# Editing an antibody Fv against Protein NrdI

Target, Protein NrdI: MLIAYDSRTGNVRRFVRKLDAESVQIDDGLTVRQPFVVVTYTTGFGEVPKKVDDFLKVNGEHLVGVAASGNRNWGQSFARSADVIAERYGVPVICKFELSGTEQDVKQFMERVEELWPAGTLS

Starting Fv, with heavy (H:) and light (L:) chains each numbered sequentially: VH: QVQLVQSGAEVKKPGASVKVSCKAFGYTFTFFYMHWVRQAPGQGLEWVGWINPDSGNTNYAQKFQGRVTMTRDTSISTAYMELSRLRSDDTAVYYCARGIVNGRSLAIWGQGTMVTVSS VL: DIQMTQSPSSVSASVGDRVTIACRASESISSGLNWYQQRPGKAPQLLIYAASMLLSGVPSRFSGSGSGTDFTLTINSLQPEDFATYYCQQGYSYPWTFGGGTKLEIK

Here is the predicted structure of the unmutated complex.
Amino acid sequence: MLIAYDSRTGNVRRFVRKLDAESVQIDDGLTVRQPFVVVTYTTGFGEVPKKVDDFLKVNGEHLVGVAASGNRNWGQSFARSADVIAERYGVPVICKFELSGTEQDVKQFMERVEELWPAGTLS
Amino acid sequence: QVQLVQSGAEVKKPGASVKVSCKAFGYTFTFFYMHWVRQAPGQGLEWVGWINPDSGNTNYAQKFQGRVTMTRDTSISTAYMELSRLRSDDTAVYYCARGIVNGRSLAIWGQGTMVTVSS
Amino acid sequence: DIQMTQSPSSVSASVGDRVTIACRASESISSGLNWYQQRPGKAPQLLIYAASMLLSGVPSRFSGSGSGTDFTLTINSLQPEDFATYYCQQGYSYPWTFGGGTKLEIK
């Protein structure tokens, strides 16, 4: 399983480092030709960061799930970037977390990813 | 094993409504979007829309907006599509379908439900 | 809406032949193109997603290529069970749209 991530404050990077998975930081021109999960942050009004949005326009045919960090003080906008991505690309929301995520957030992420990646289901 | 089983064929008169069911087996029903696609006899395929079974949120093709309602019952892992104010050109096989992992392709299909609208 | 144009609408070919089916999008869909096979009286079956990714269990004689607006499905060494109608579908933007289909007839 590959994780593509973008991190502004280091929180997403720290969450991704807790996962037992190969990861790549999103940069301009990155091309991914295998199934991947995206982990992103949410901008202040529930928006998808531009770098992530541009990456997905090119690579979204390989997207299989989304996780996002957010701030629960935003209520309905908490980690809304995950919902925007999920609806646009038809993929599950795997996890929404605050800051660098809790042990429970990591556990939920890994459990849900297993349903995306059962042995022998993709070539 | 992942399987989608749909309700049986329906015959309706113009102006009536029809509600087709799709029961999911072998996976976490609320985790994946459910799509509906129809095919008129001898014709191609037409996307109707999707439902997110977790939230109940829907997205309908504009052609069906105002006449289609997609719902689900998570306690029995079943999605529903209701089409109202039926016309003869609504005669089609209606399919429910789900992706494998990629949310933009449809790998798992129900057997289809024939809906015939005739006066 | 993104229109998907398939060609040809039908083709007759012999067992062992190479068949190529084209699909054109009215605007760029990157690699967001899928191919389905539908046998008479059956639901469609996904063959290829993301333009070129072969689904597990689909015979290797099927292949897909293209990006942007022009895509092809190729069947090498045609077999009798390949008699079916083939559809392309874009999943790039809503509403999802299908090509008109290509009926493959075996001589």

All structures and binding outcomes here are computed predictions, not measurements.

## H:Y33->F

Predicted binding affinity following H:Y33->F turns out higher. In CDR-H1, the tyrosine rests against target E87 and G90, while the phenylalanine keeps only the E87 contact. No new contact explains the gain, though removing a hydroxyl with no hydrogen bond to the target may make the ring easier to bury. This mutant becomes the current lead.

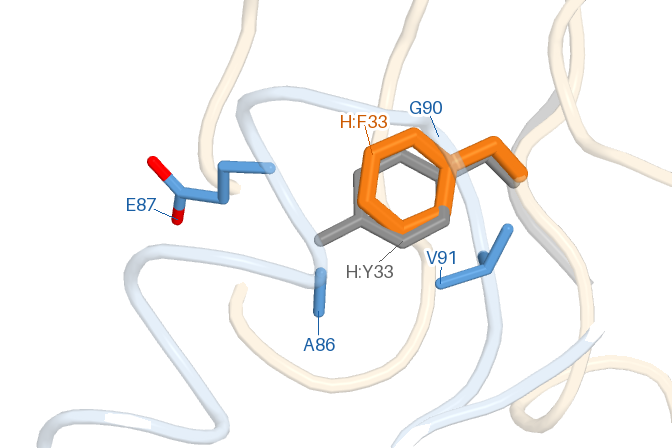
H:Y33->F beside target A86, E87, G90 and V91, with the old side chain gray, the new one orange and target residues blue. In every panel, a dashed line is a polar contact in that particular model; the text goes by what most predictions agree on, which may be fewer bonds.

## H:G103->S + H:R104->Q

The binder with H:G103->S + H:R104->Q underperforms the current lead in the prediction. In CDR-H3, the glycine only grazes the target, whereas serine hydrogen-bonds to the backbone of target G60 and L63. The glutamine still touches target E61 but gives up the arginine's salt bridge to it, along with its contact with target Y89. Losing the charge pair may outweigh the new hydrogen bonds, although the edits are not tested separately. Neither is kept.

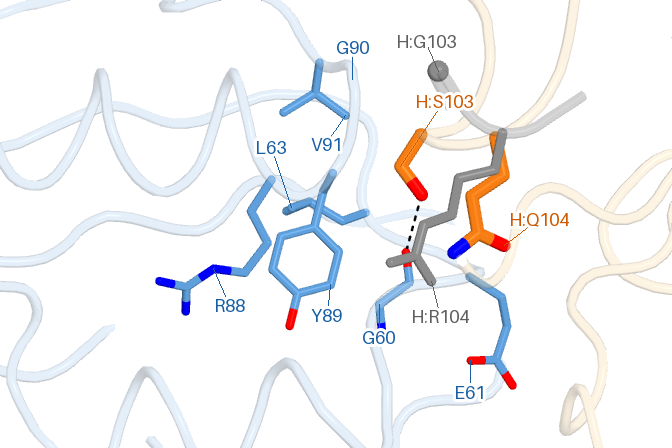
H:G103->S + H:R104->Q near target G60, E61, L63 and Y89.

## H:N102->G + L:S30->R

As a variant of the current lead, H:N102->G + L:S30->R is predicted to be a stronger binder. In CDR-H3, the asparagine's hydrogen bond to the target E61 backbone goes, leaving a glycine that skims the surface. In CDR-L1, arginine lies against target V58, which serine hardly reaches, and neighboring L:S31 gains packing and a backbone hydrogen bond with target E61.

Glycine may let the heavy loop settle while the long arginine adds contact area, but the credit cannot be divided. Both edits join H:Y33->F in the current lead.

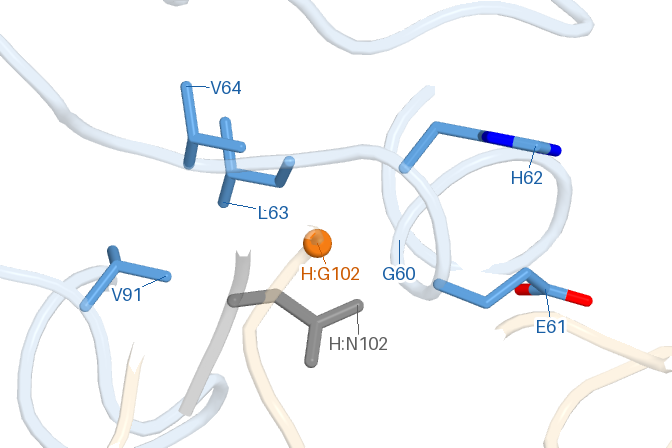
H:N102->G near target E61, H62, L63 and V64.

## H:S105->Y

After H:S105->Y, the binder is expected to bind far more loosely. This CDR-H3 serine has no lasting target contact, and tyrosine only brushes target E61 and V64. Contacts with target W117 and L122 appear elsewhere, but L:S31 loses its backbone hydrogen bond to target E61. The bulky ring may shift the surrounding loops while contributing little itself. The edit is dropped.

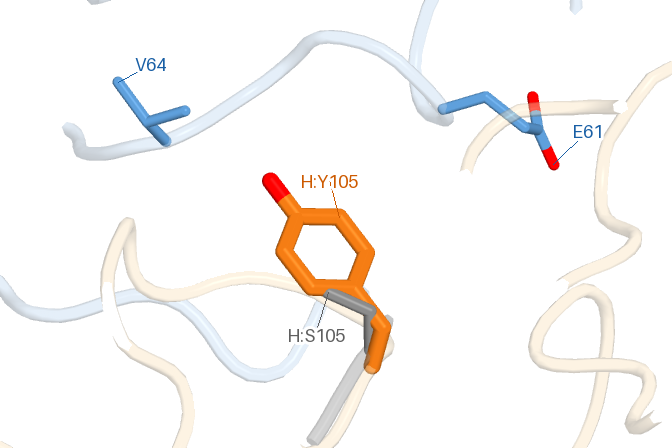
H:S105->Y with target E61 and V64.

## L:S31->D

Computed affinity following L:S31->D is about unchanged. The CDR-L1 aspartate stays against target E61 and forms a salt bridge with target R33. However, the backbone hydrogen bond to E61 disappears, as does the contact between L:M53 and target H62. Gains and losses plausibly cancel, and the current lead keeps its serine.

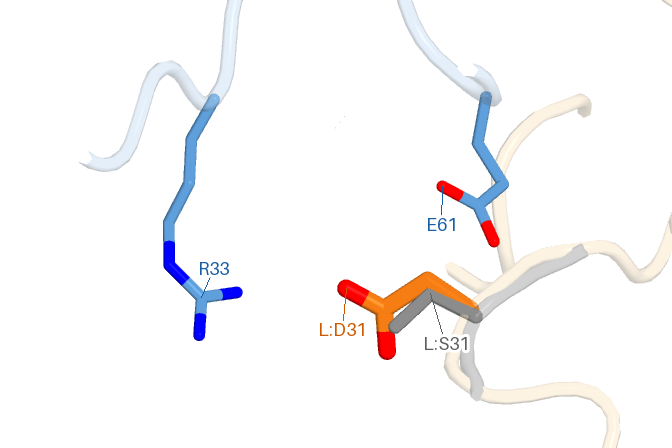
L:S31->D with target R33 and E61.

## L:A50->K

The binder with L:A50->K is predicted to fall far short of the current lead. The CDR-L2 alanine sits directly against target E61, and the lysine mutant yields no reliable bound arrangement. A positive charge beside a glutamate looks attractive, but there may be room here for little more than a methyl group. Alanine stays.

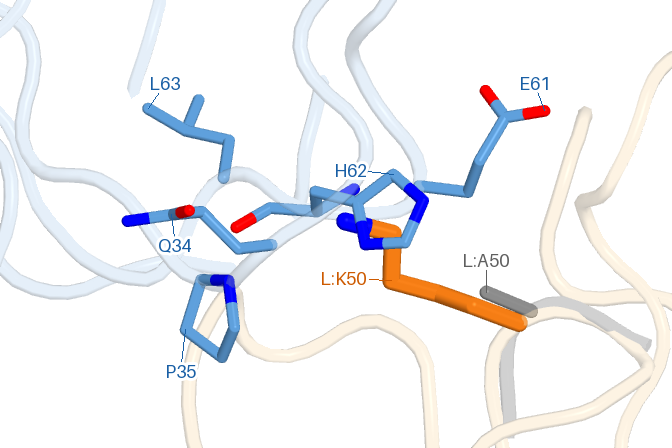
L:A50->K laid onto the earlier design's pose, near target P35, E61 and H62.

## H:S105->Y + L:Y94->F

The mutant H:S105->Y + L:Y94->F is modelled as a weaker binder than the current lead. In CDR-L3, L:Y94 hydrogen-bonds to the target E87 backbone and leans on target R88. Phenylalanine loses both interactions and meets target G90 instead, while H:Y105 scarcely reaches target L122.

The drop is smaller than with H:S105->Y alone, so it cannot simply be blamed on the missing hydroxyl. Neither edit carries forward.

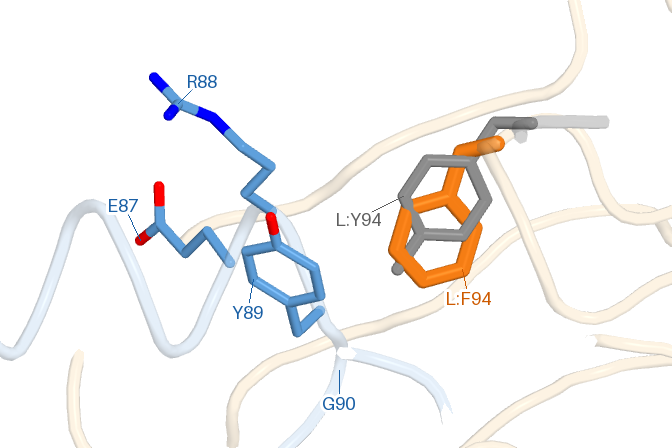
L:Y94->F beside target E87, R88, Y89 and G90.

## H:I100->V + H:S105->Y

After H:I100->V + H:S105->Y, predicted binding is much looser. In CDR-H3, the isoleucine makes a hydrophobic contact with target L116, whereas the shorter valine meets target T121. The tyrosine finds no steady partner. Because H:S105->Y causes a large drop by itself, the valine's effect remains unclear. The current lead stands.

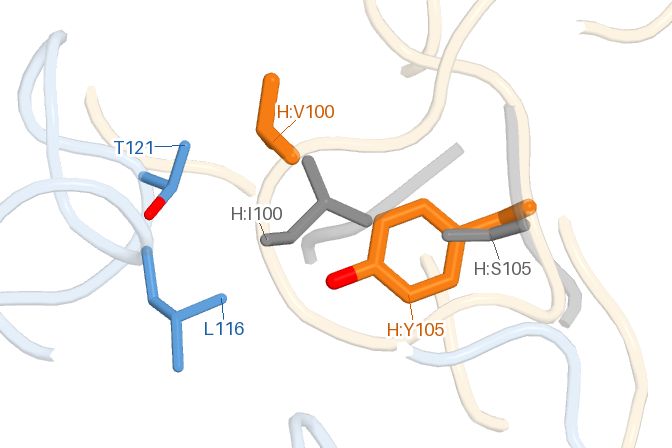
H:I100->V + H:S105->Y with target L116 and T121.

## H:F31->W

Modelled affinity following H:F31->W turns out far lower. The CDR-H1 phenylalanine spans target loop residues P92 and I94 and helix residues R112, E115 and L116. Tryptophan keeps only R112 and E115, losing the hydrophobic partners. The larger ring probably cannot seat between loop and helix, and the edit is discarded.

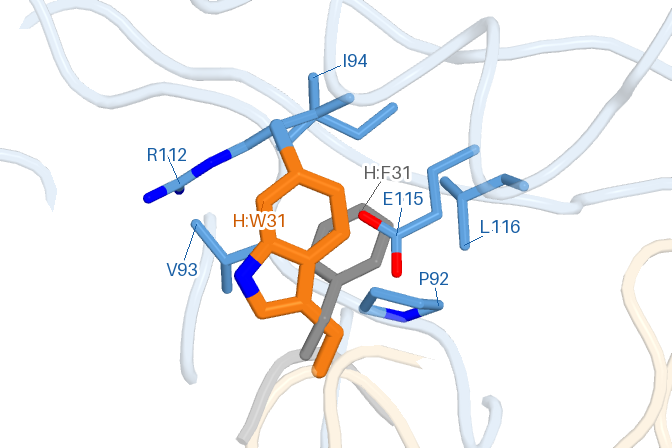
H:F31->W among target P92, I94, R112, E115 and L116.

## H:G99->I + H:S105->Y

The binder with H:G99->I + H:S105->Y trails the current lead by a wide predicted margin. Neither original CDR-H3 residue holds a steady target contact, and the mutant cannot be placed on the target with confidence. A branched side chain in place of glycine could distort the loop, but the tyrosine is already costly alone. Both edits are left behind.

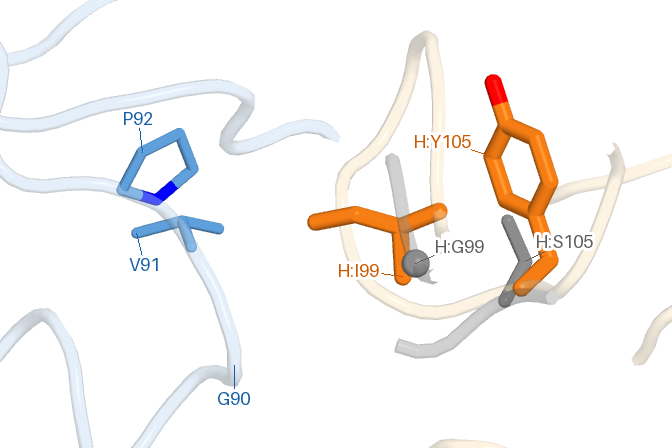
H:G99->I + H:S105->Y with target G90, V91 and P92.

## H:F31->D

As a variant of the current lead, H:F31->D is a far weaker binder by prediction. No dependable complex emerges, so the new contacts are unknown. Aspartate removes the ring that touches target P92, I94 and L116, and would put a negative charge near target E115. Both changes are plausibly unfavorable, and phenylalanine is retained.

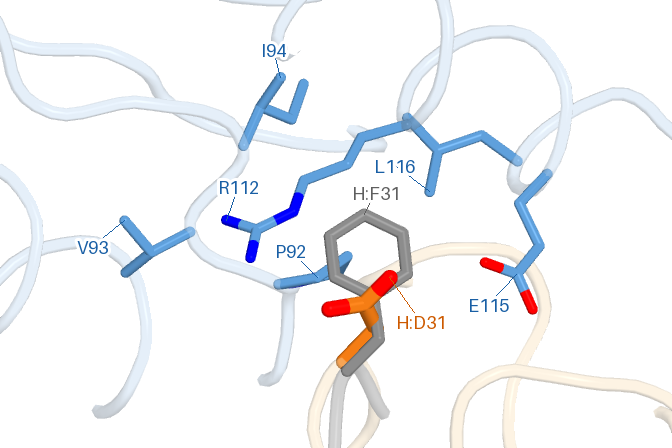
H:F31->D laid onto the earlier design's pose, among target P92, I94, R112, E115 and L116.

## L:Y94->N

After L:Y94->N, the binder is expected to hold the target much less tightly. The tyrosine's contacts with target E87 and R88 vanish, asparagine makes no stable replacement, and H:F33 loses its contact with target A86. Although asparagine can form hydrogen bonds, it is probably too short to reach this helix. The current lead keeps tyrosine.

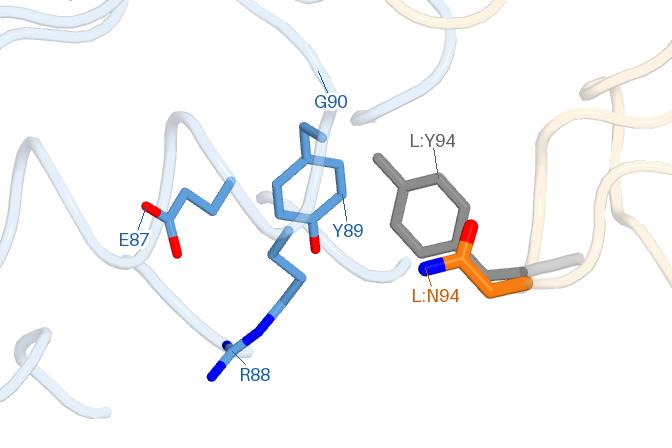
L:Y94->N beside target E87, R88, Y89 and G90.

## L:L55->Y

Predicted affinity following L:L55->Y comes out much lower. The CDR-L2 leucine lightly touches target T121, and tyrosine makes no persistent contact. Elsewhere, L:M53 leaves target H62, while H:G103 gains a backbone hydrogen bond with target E61. These small shifts do not explain so large a loss. The edit is not kept.

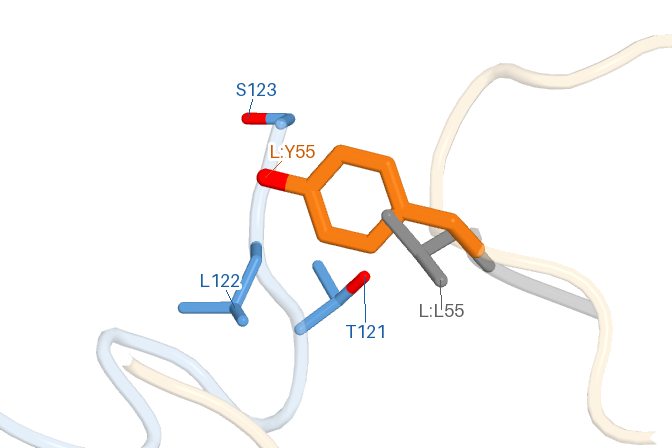
L:L55->Y near target T121, L122 and S123.

## H:F31->H + H:G103->P

The binder with H:F31->H + H:G103->P is computed to underperform the current lead. Histidine hydrogen-bonds to target R112 and E115 but loses the hydrophobic contacts, and H:T28 loses its hydrogen bonds to E115. Proline, which has no backbone NH, trades the glycine's hydrogen bond with target L63 for packing along target E61 to V64. L:R30 gains a salt bridge with target E61.

The new interactions apparently fail to repay those lost, though neither edit is isolated. Both are dropped.

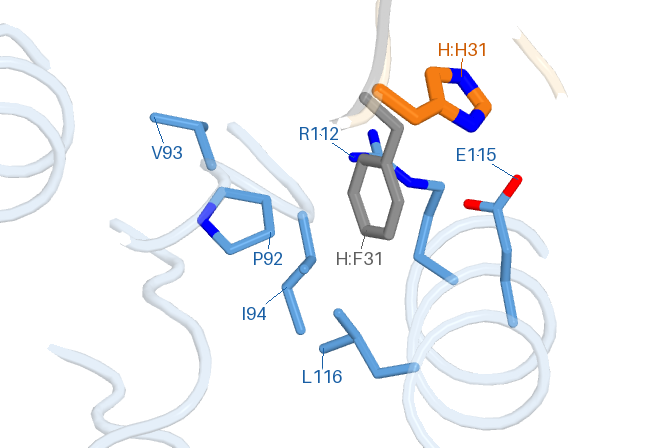
H:F31->H among target P92, I94, R112, E115 and L116.

## H:G103->Y + L:Y49->R

The mutant H:G103->Y + L:Y49->R is predicted to be a much weaker binder. In the current lead, H:G103 pairs backbone to backbone with target L63, and framework residue L:Y49 grazes target P35, E61 and H62. The mutant gives no trustworthy complex. Crowding at the glycine site is one possible cause, but the arginine may also matter. Neither edit is adopted.

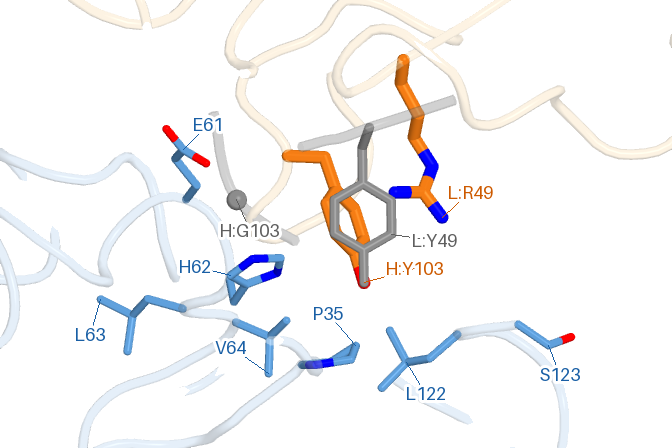
H:G103->Y + L:Y49->R near target P35, E61, H62 and L63.

## H:I100->L + L:Y49->D

After H:I100->L + L:Y49->D, modelled binding is far looser, and the binder's placement is too uncertain to read contacts from. Leucine reshapes the side chain that meets target L116, while aspartate replaces a ring with a negative charge near target E61. Repulsion is a reasonable guess, but either edit could be responsible. The current lead is unchanged.

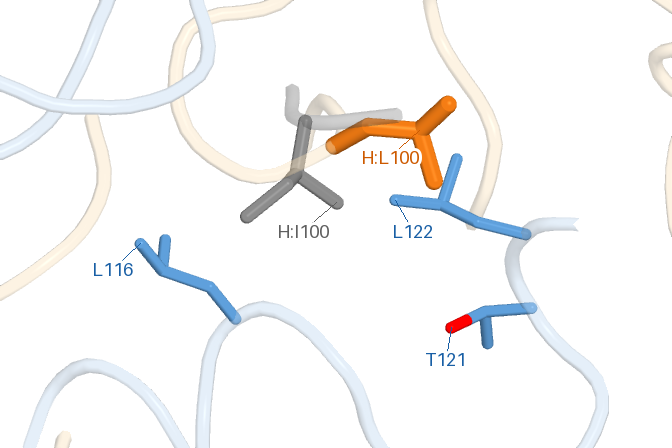
H:I100->L laid onto the earlier design's pose, near target L116, T121 and L122.

## H:Y33->F + H:N102->G + L:S30->R

The best design overall carries these three edits. Its interface is confidently modelled, and its predicted binding is far better than that of the starting Fv.

Final sequence: VH: QVQLVQSGAEVKKPGASVKVSCKAFGYTFTFFFMHWVRQAPGQGLEWVGWINPDSGNTNYAQKFQGRVTMTRDTSISTAYMELSRLRSDDTAVYYCARGIVGGRSLAIWGQGTMVTVSS VL: DIQMTQSPSSVSASVGDRVTIACRASESIRSGLNWYQQRPGKAPQLLIYAASMLLSGVPSRFSGSGSGTDFTLTINSLQPEDFATYYCQQGYSYPWTFGGGTKLEIK

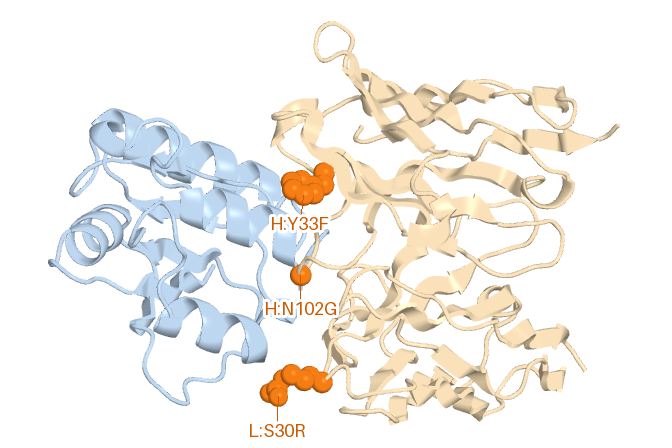
The whole final complex, with the target pale blue, the binder pale orange and side chains that differ from the start as orange spheres.

The predictions favor phenylalanine at H:31, fitted against target P92, I94 and L116, with H:I100 adding hydrophobic contact and H:T28 hydrogen-bonding to target E115. Around target E87, they favor aromatic rings at H:F33, H:W50 and L:Y94, supported by a hydrogen bond from H:N57. Around target E61, the preferred design combines the positive charge of H:R104 with small residues that allow a close approach: H:G102, H:G103, L:S31 and L:A50. The long side chain of L:R30 extends this patch to target V58.

The predictions disfavor a larger ring or an acid at H:31, lysine at L:50, a short polar residue at L:94, and tyrosine at H:105 or L:55. Charged replacements for L:Y49 also look risky, though they appear only in paired edits. Across these models, an extra hydrogen bond or salt bridge brings no benefit when established contacts are lost around it, so preserving the close fit comes first.